Designing a minibinder for a bacterial NAD-dependent epimerase/dehydratase family protein

Target sequence: MADIICNRYLVTGGAGFIGSHLCNALLAAGHQVIVLDDLSTGCRSNLDSRVTFYHGSITNPAIIRQAAASVDGIFHLAAILTVS

Starting binder: QNKGMSAVIDLFMEADGRSVRVTLSAKTTRESLARDFRKAFKRVSDDEIEEMAELMANVAHKAFNQ

Predicted starting complex, target first:
């Protein structure tokens, strides 16, 4: 019985309020979560201790390569909270 | 007549070299997400699509409290 659906996800911007909800949901589903965030608007205290955290910018190709080295998918959070 | 506030979460989901823009709102449903994910990620199993759609729908629900 193949019963392991444990994917590895990178969440850029995952230390923000919205991103932390996504990270927590992924963790609760049994996935591994990696976060890349420059903390300009996010807070490290929003992150669960199980998250692998890279402090850096998405414009730095070296840190992107490290954070994404073995992931199965990426969530790029360009979260815009819009009043319509 | 302008008292409503619409909040959305806008993100890109990328897997297997393909990308889909995902917009989450209070109207987001598991069914609508699954439909969008199937169009975008054709090499992903139906089970994985349904799991991710349910996960993202729950994120939308929690973010918008309904």
């Amino acid at each position: 019985m193949a019963d392991i659906i444990c994917n590895r996800y990178l969440v850029t911007g995952g230390a923000g309020f919205i991103g932390s909800h996504l990270c927590n949901a992924l963790l609760a589903a049994g996935h591994q979560v990696i976060v890349l965030d420059d903390l300009s608007t996010g807070c490290r205290s929003n992150l669960d201790s199980r998250v692998t955290f890279y402090h850096g910018s998405i414009t730095n190709p070296a840190i992107i390569r490290q954070a994404a080295a073995s992931v199965d998918g990426i969530f790029h959070l360009a979260a815009i909270l819009t009043v319509s | 007549q302008n008292k409503g506030m619409s909040a959305v979460i806008d993100l890109f989901m990328e897997a297997d070299g393909r990308s889909v823009r995902v917009t989450l709102s209070a109207k987001t449903t598991r069914e609508s997400l699954a439909r969008d994910f199937r169009k975008a990620f054709k090499r992903v199993s139906d089970d994985e699509i349904e799991e991710m759609a349910e996960l993202m729908a729950n994120v939308a629900h929690k973010a918008f409290n309904q």

All structures and binding outcomes here are predictions from computed models, not measurements.

Round 1 tries A15Y and L55G. Binder Ala15, in a loop, grazes target Asp72 and Gly73, while binder Leu55, in the second helix, rests against target Ala25 and Leu26. True or false: these swaps change binding very little.

Prediction: False; binding deteriorates, and the complex cannot be modeled reliably. Glycine removes a hydrophobic contact and tends to loosen helices, but either swap could be responsible. The starting design remains the incumbent, the best so far, on which each new round builds.

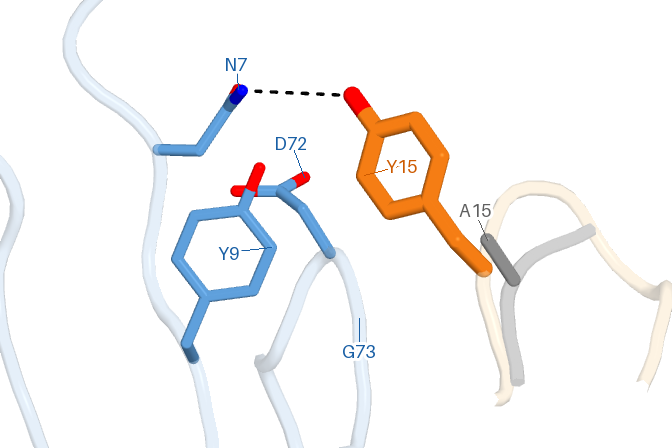
A15Y near target Asn7, Tyr9, Asp72 and Gly73, with the old side chain gray, the new one orange and the target blue. Here and below, any dashes link polar atoms that lie close in one sampled model; some don't hold up in repeat predictions, and the text doesn't count them.

Round 2 tries D10T and M52L. Binder Asp10, in the first strand, shares a backbone hydrogen bond with target Ala78, and helical Met52 lies against target Tyr9 and Phe75. Is the pair harmful or helpful?

Prediction: Neither; roughly neutral. The modeled arrangement is too uncertain to show what either new residue touches, and the incumbent stays.

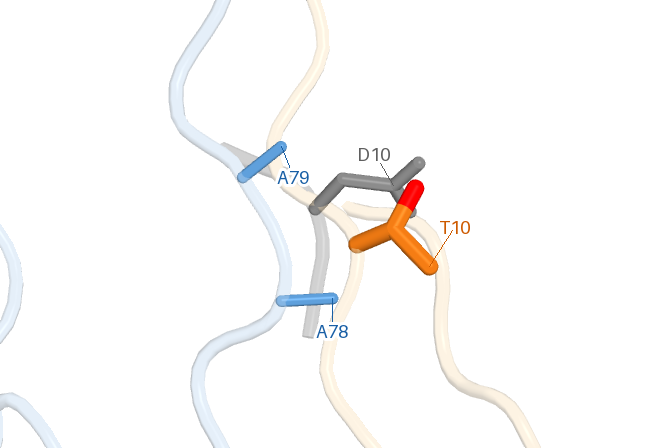
D10T beside target Ala78 and Ala79.

Round 3 tries V8M and D10I. Binder Val8 brushes target Ile80, and Asp10 has its backbone bond to Ala78. Should I expect binding to stay intact or change?

Prediction: It changes for the better, and both swaps carry forward. Met8 forms a backbone bond with target Leu81, Ile10 forms such bonds with Ala78 and Ala79, and both side chains touch Leu81. Nonpolar residues plausibly suit this greasy target strand, though the credit cannot be divided.

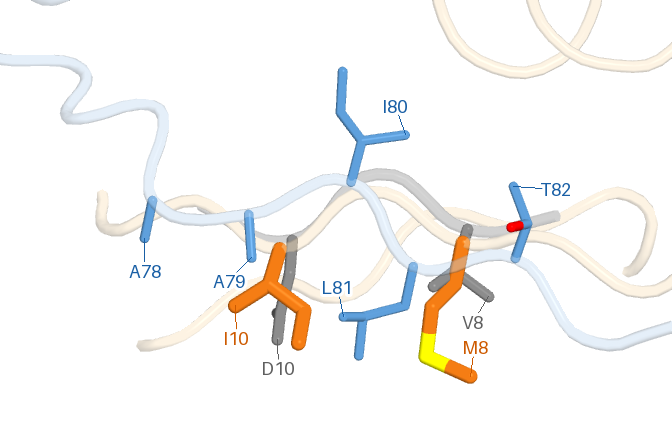
D10I and V8M along target Ala78 to Thr82.

Round 4 tries M8T and L55D. Binder Met8 holds target Leu81, and Leu55 covers target Ala25 and Leu26. True or false: binding changes very little.

Prediction: False; binding deteriorates sharply, with no dependable model of the complex. Burying a charged aspartate against a nonpolar helix face is a likely cost, although threonine's share is unknown. Neither swap is kept.

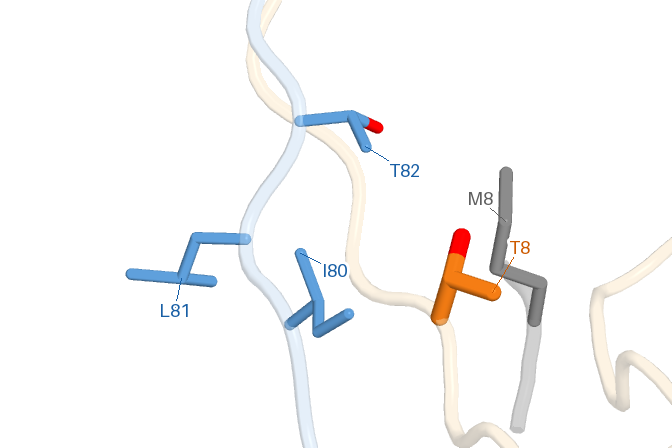
M8T near target Ile80, Leu81 and Thr82.

Round 5 tries M5E. Binder Met5, early in the first strand, only skims target Val83. Is the swap harmful or helpful?

Prediction: Neither; roughly neutral. Glu5 makes no lasting contact, and methionine probably contributes little in this arrangement. The incumbent stays.

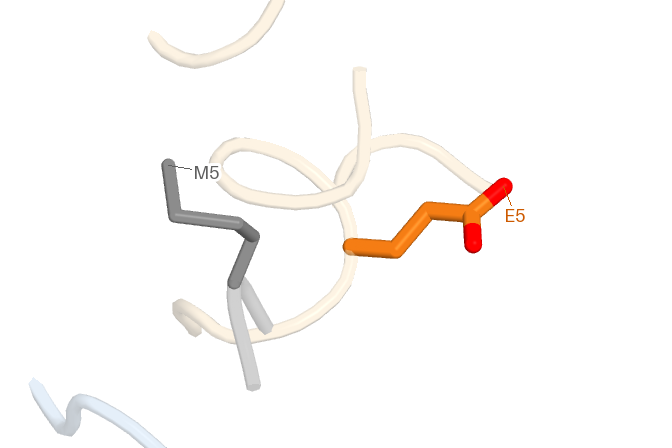
M5E, with the old binder overlaid on the new pose and no target residue near enough to draw.

Round 6 tries E14K. Binder Glu14, in the loop after the first strand, shares a backbone bond with target Ile74 and leans on Ile74 and His76. Should I expect binding to stay intact or change?

Prediction: It changes greatly for the better, and E14K joins the incumbent. Lys14 hydrogen-bonds to the backbone of target Asp3 and touches Cys6. The binder repositions, with Met8 leaving target Leu81 for Ile18, Leu77 and Ala79. A positive charge may suit the neighborhood of target Asp3 and Asp72 better than a negative one.

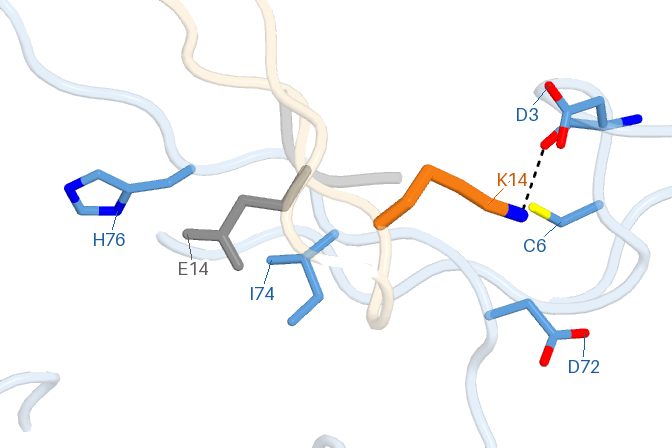
E14K with target Asp3, Cys6, Asp72, Ile74 and His76.

Round 7 tries I10D. Binder Ile10 now nestles against target Phe75 and Leu77. True or false: restoring aspartate changes binding very little.

Prediction: False; binding deteriorates sharply, so Ile10 stays. Asp10 makes a backbone bond with target Ala78, but the binder moves and Met8 loses its hydrophobic partners. This lone swap suggests that the Phe75 and Leu77 surface accommodates a charge poorly.

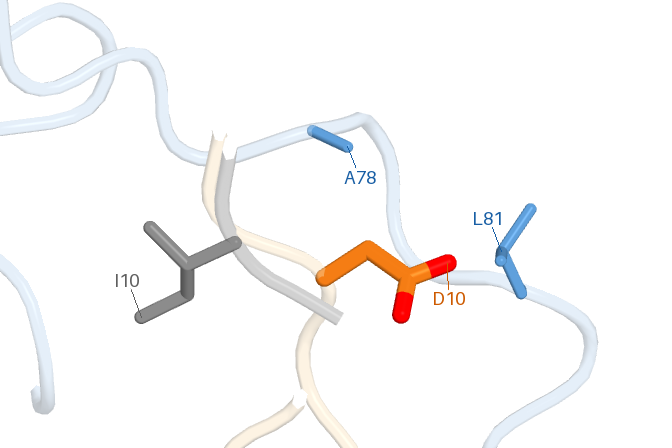
I10D near target Ala78 and Leu81, with the old binder overlaid on the new pose.

Round 8 tries S6K and I10D. Binder Ser6 lightly touches target Ile80 and Leu81, while Ile10 covers Phe75 and Leu77. Is the pair harmful or helpful?

Prediction: Very harmful, and no trustworthy arrangement emerges. I10D is costly by itself, so this says little about Lys6. Both are dropped.

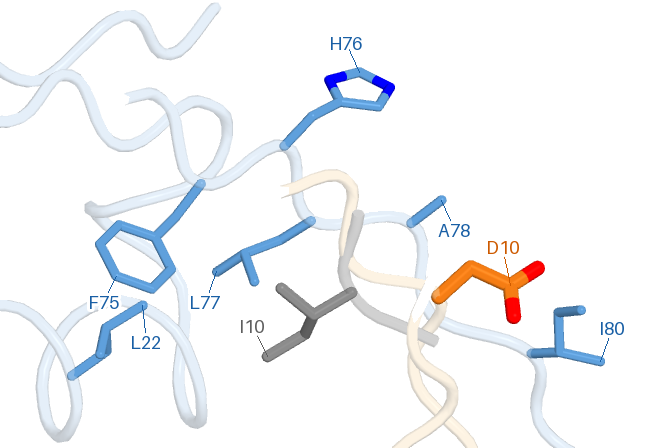
I10D among target Leu22, Phe75, His76, Leu77, Ala78 and Ile80.

Round 9 tries F12Y. Binder Phe12, in the first strand, sits among target Tyr9, Gly73, Ile74 and Phe75. Should I expect binding to stay intact or change?

Prediction: It changes for the worse, so Phe12 stays. Tyr12 touches target Ile74 and bonds to its backbone, but leaves the other partners as the binder shifts. The added hydroxyl may fit poorly in this largely nonpolar niche.

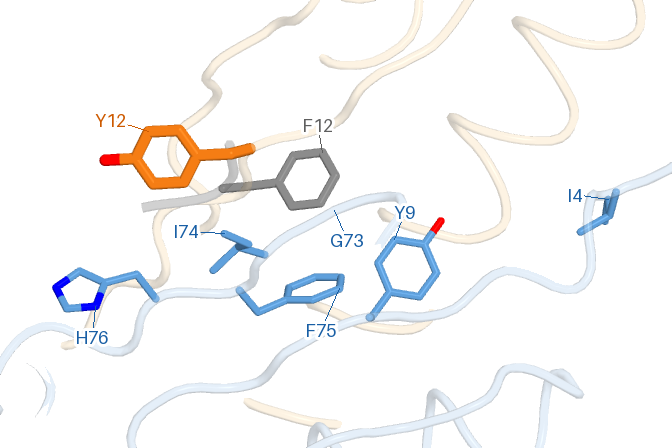
F12Y with target Ile4, Tyr9 and Gly73 to His76.

Round 10 tries F12M, replacing the same binder ring between target Tyr9 and Phe75. True or false: binding changes very little.

Prediction: False; binding deteriorates, and the swap is discarded. Met12 also settles on target Ile74, and Met8 again loses its contacts. Since methionine is nonpolar, phenylalanine's shape probably matters as well as its greasiness.

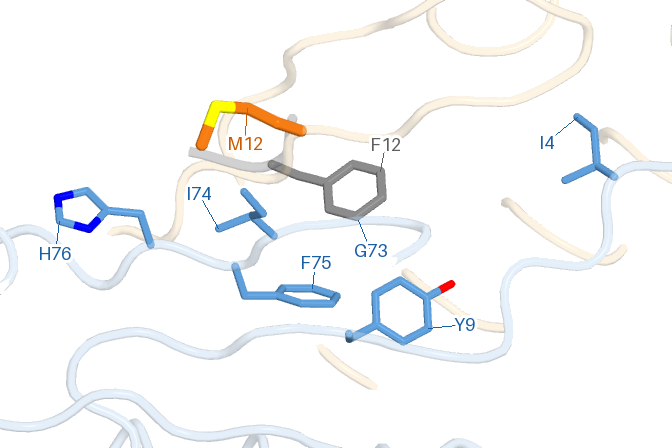
F12M with target Ile4, Tyr9 and Gly73 to His76.

Round 11 tries I10V and R18K. Binder Ile10 contacts target Phe75 and Leu77, and Arg18, in the second strand, grazes target Asp3. Is the pair harmful or helpful?

Prediction: Very harmful, so the incumbent stays. Val10 makes a backbone bond with target His76 in a shifted arrangement, and Lys18 has no stable partner. Valine may be too short to hold isoleucine's place, but the two effects cannot be separated.

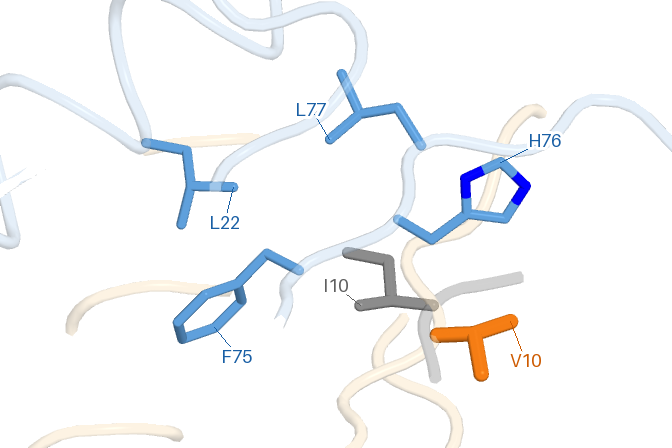
I10V with target Leu22, Phe75, His76 and Leu77.

Round 12 tries I9L and F41H. Binder Ile9 shares a backbone bond with target Ala78, and Phe41, in a loop, rests on target Ile4. Should I expect binding to stay intact or change?

Prediction: It changes greatly for the worse, and neither swap is kept. Leu9 retains the bond and adds target Ile80, while His41 lets go of Ile4. Losing that hydrophobic contact, or isoleucine's strand-favoring shape, could explain the drop.

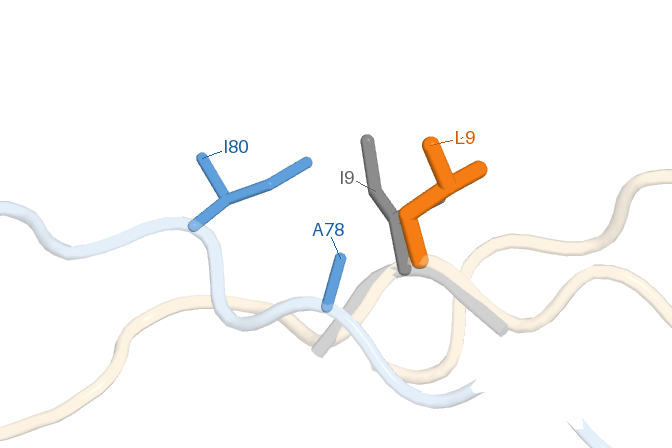
I9L beside target Ala78 and Ile80.

Round 13 tries F12Y and E51R. Binder Phe12 fills its niche by target Tyr9 and Phe75, and helical Glu51 touches target Ile5. True or false: binding changes very little.

Prediction: False; binding deteriorates, and the incumbent stays. Tyr12 again moves to target Ile74, and Arg51 finds no regular contact. The result resembles F12Y alone, so arginine offers no evident rescue.

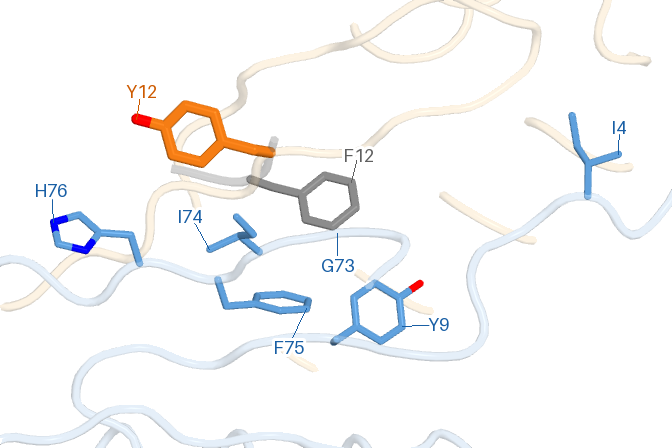
F12Y with target Ile4, Tyr9 and Gly73 to His76.

Round 14 tries I9W. Binder Ile9 meets the target through its backbone bond with Ala78. Is the swap harmful or helpful?

Prediction: Harmful, so Ile9 stays. Trp9 keeps the bond and reaches target Ile80, and binder Met5 and Met52 gain contacts too. Those additions do not explain the decline.

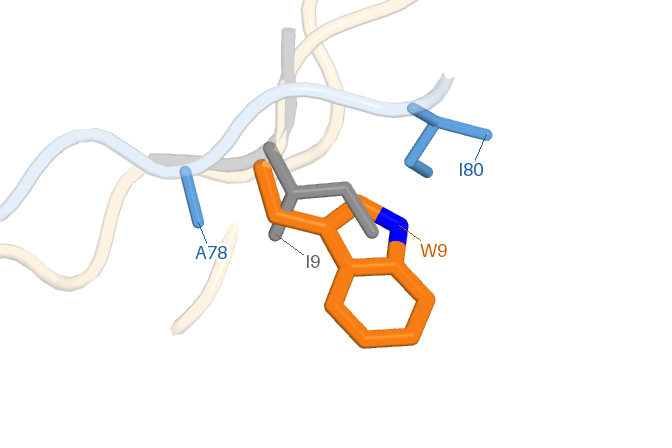
I9W beside target Ala78 and Ile80.

Round 15 tries I10R and R18E. Binder Ile10 lies against target Phe75 and Leu77, and Arg18 brushes target Asp3. Should I expect binding to stay intact or change?

Prediction: It changes greatly for the worse, and both are dropped. Arg10 bonds to the backbone of target Ala78 and touches Ile80, Glu18 has no steady partner, and Met8 loses its hold. A charge at position 10 again seems unsuitable, though repulsion between Glu18 and target Asp3 could contribute.

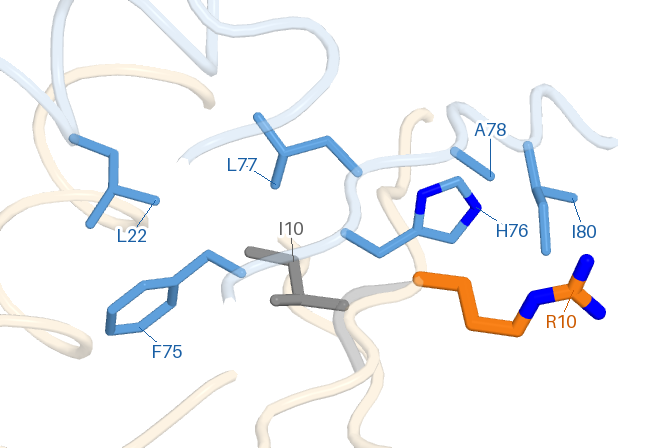
I10R among target Leu22, Phe75, His76, Leu77, Ala78 and Ile80.

Round 16 tries I10Q and F12L. Binder Ile10 and Phe12 together cover target Tyr9, Gly73, Ile74, Phe75 and Leu77. True or false: binding changes very little.

Prediction: False; binding deteriorates sharply, and the incumbent stays. The binder shifts, leaving Gln10 against target Ile80 and Leu12 bonded to the His76 backbone. Giving up both hydrophobic anchors around Phe75 is the likely cause.

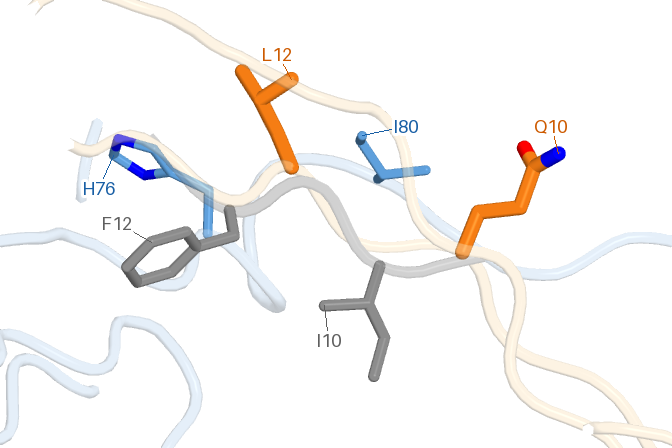
F12L and I10Q near target His76 and Ile80, with the old binder overlaid on the new pose.

Round 17 tries E48D and L55A in the second helix. Binder Glu48 hydrogen-bonds to the backbone of target Ile4 and touches Ile5, while Leu55 covers target Ala25 and Leu26. Is the pair harmful or helpful?

Prediction: Very harmful, so neither is kept. Asp48 only grazes target Ala29, Ala55 loses touch, and binder Met52 and Met56 leave target Phe75. The shorter side chains probably cannot hold the helix in place.

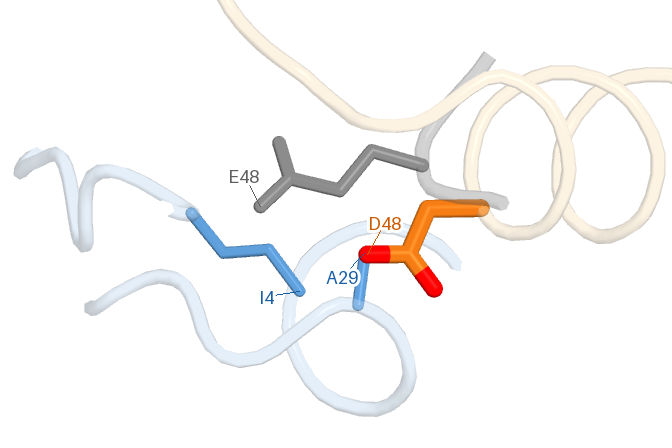
E48D near target Ile4 and Ala29, with the old binder overlaid on the new pose.

Round 18 tries M13V and E51W. Binder Met13 rests on target Ile74 and shares a backbone bond with it, and Glu51 touches target Ile5. Should I expect binding to stay intact or change?

Prediction: It changes greatly for the worse, and the incumbent stays. Val13 keeps only the backbone bond. Trp51 reaches target Tyr9, Leu26, Ala29 and His31, but binder Met52 loses Tyr9 and Phe75. The bulky ring may displace a more useful neighbor, although valine could share the blame.

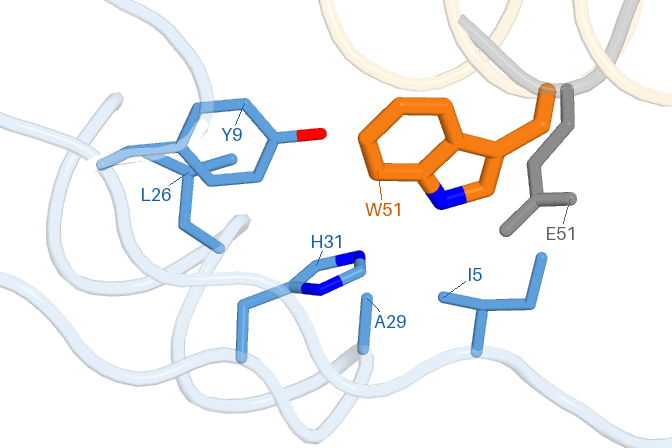
E51W with target Ile5, Tyr9, Leu26, Ala29 and His31.

Round 19 tries M8T and M13L. Binder Met8 contacts target Ile18, Leu77, Ala78 and Ala79, and Met13 holds target Ile74. True or false: binding changes very little.

Prediction: False; binding improves, and both swaps carry forward. Thr8 forms backbone bonds with target Ala78 and Ala79, while Leu13 skims Tyr9, Asp72 and Gly73. The strand realigns, so binder Ala7 takes over target Ile18 and Ile9 replaces Ile10 on Phe75 and Leu77. Threonine's preference for strands may help, though neither swap is tested alone. Its presence here also points toward L55D as the main liability in round 4.

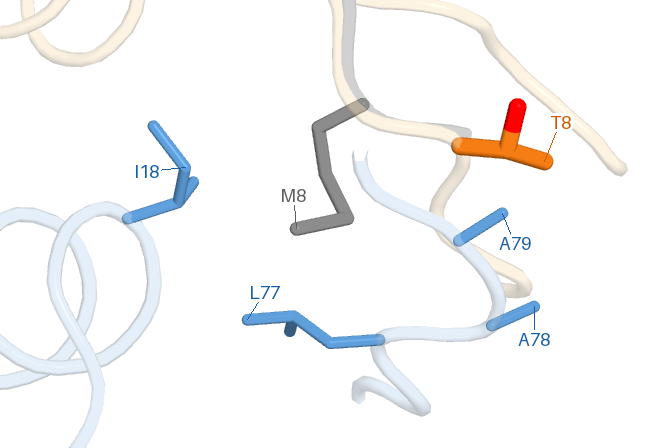
M8T with target Ile18, Leu77, Ala78 and Ala79.

The round 19 design is the overall best. It differs from the start by V8T, D10I, M13L and E14K, and is predicted to bind far better, with a confidently modeled interface.

Final binder: QNKGMSATIILFLKADGRSVRVTLSAKTTRESLARDFRKAFKRVSDDEIEEMAELMANVAHKAFNQ

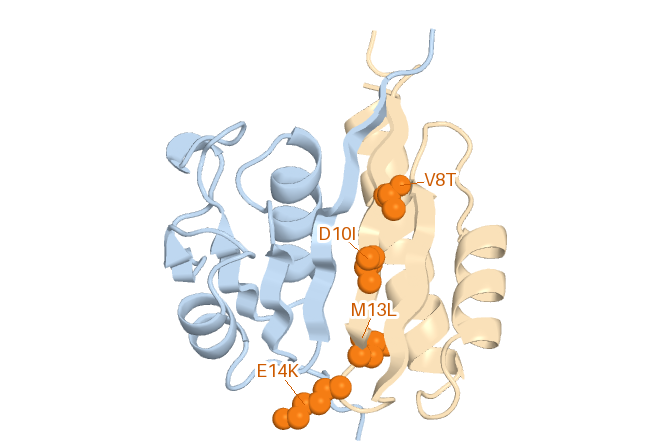
The whole final complex, with the target pale blue, the binder pale orange and side chains that differ from the start as orange spheres.

The predictions favor a binder that pairs a strand with the target's exposed strand and covers the adjoining hydrophobic surface with a helix. In the final model, binder Gly4, Ser6, Thr8, Ile10, Phe12 and Lys14 make backbone bonds along the target from Val83 to Asp72. Between them, nonpolar binder Met5, Ala7, Ile9 and Leu11 cover target Phe17, Ile18, Phe75 and Leu77.

Single swaps support isoleucine over tryptophan at binder position 9, isoleucine over aspartate at 10, phenylalanine over tyrosine or methionine at 12, and lysine over glutamate at 14, which ends up beside target Asp72. These preferences come from earlier alignments, and the strand slides readily. On the binder's helix, the models favor substantial nonpolar side chains: Met52 and Met56 on target Phe75, Leu55 on Ala25 and Leu26, Val59 on His21 and Leu22, and Phe64 on Ile18.

The predictions argue against charged residues at binder position 10. Less firmly, because the evidence comes from paired swaps, they discourage small or charged residues at 55 and a bulky ring at 51. Extra contacts alone do not ensure better predicted binding.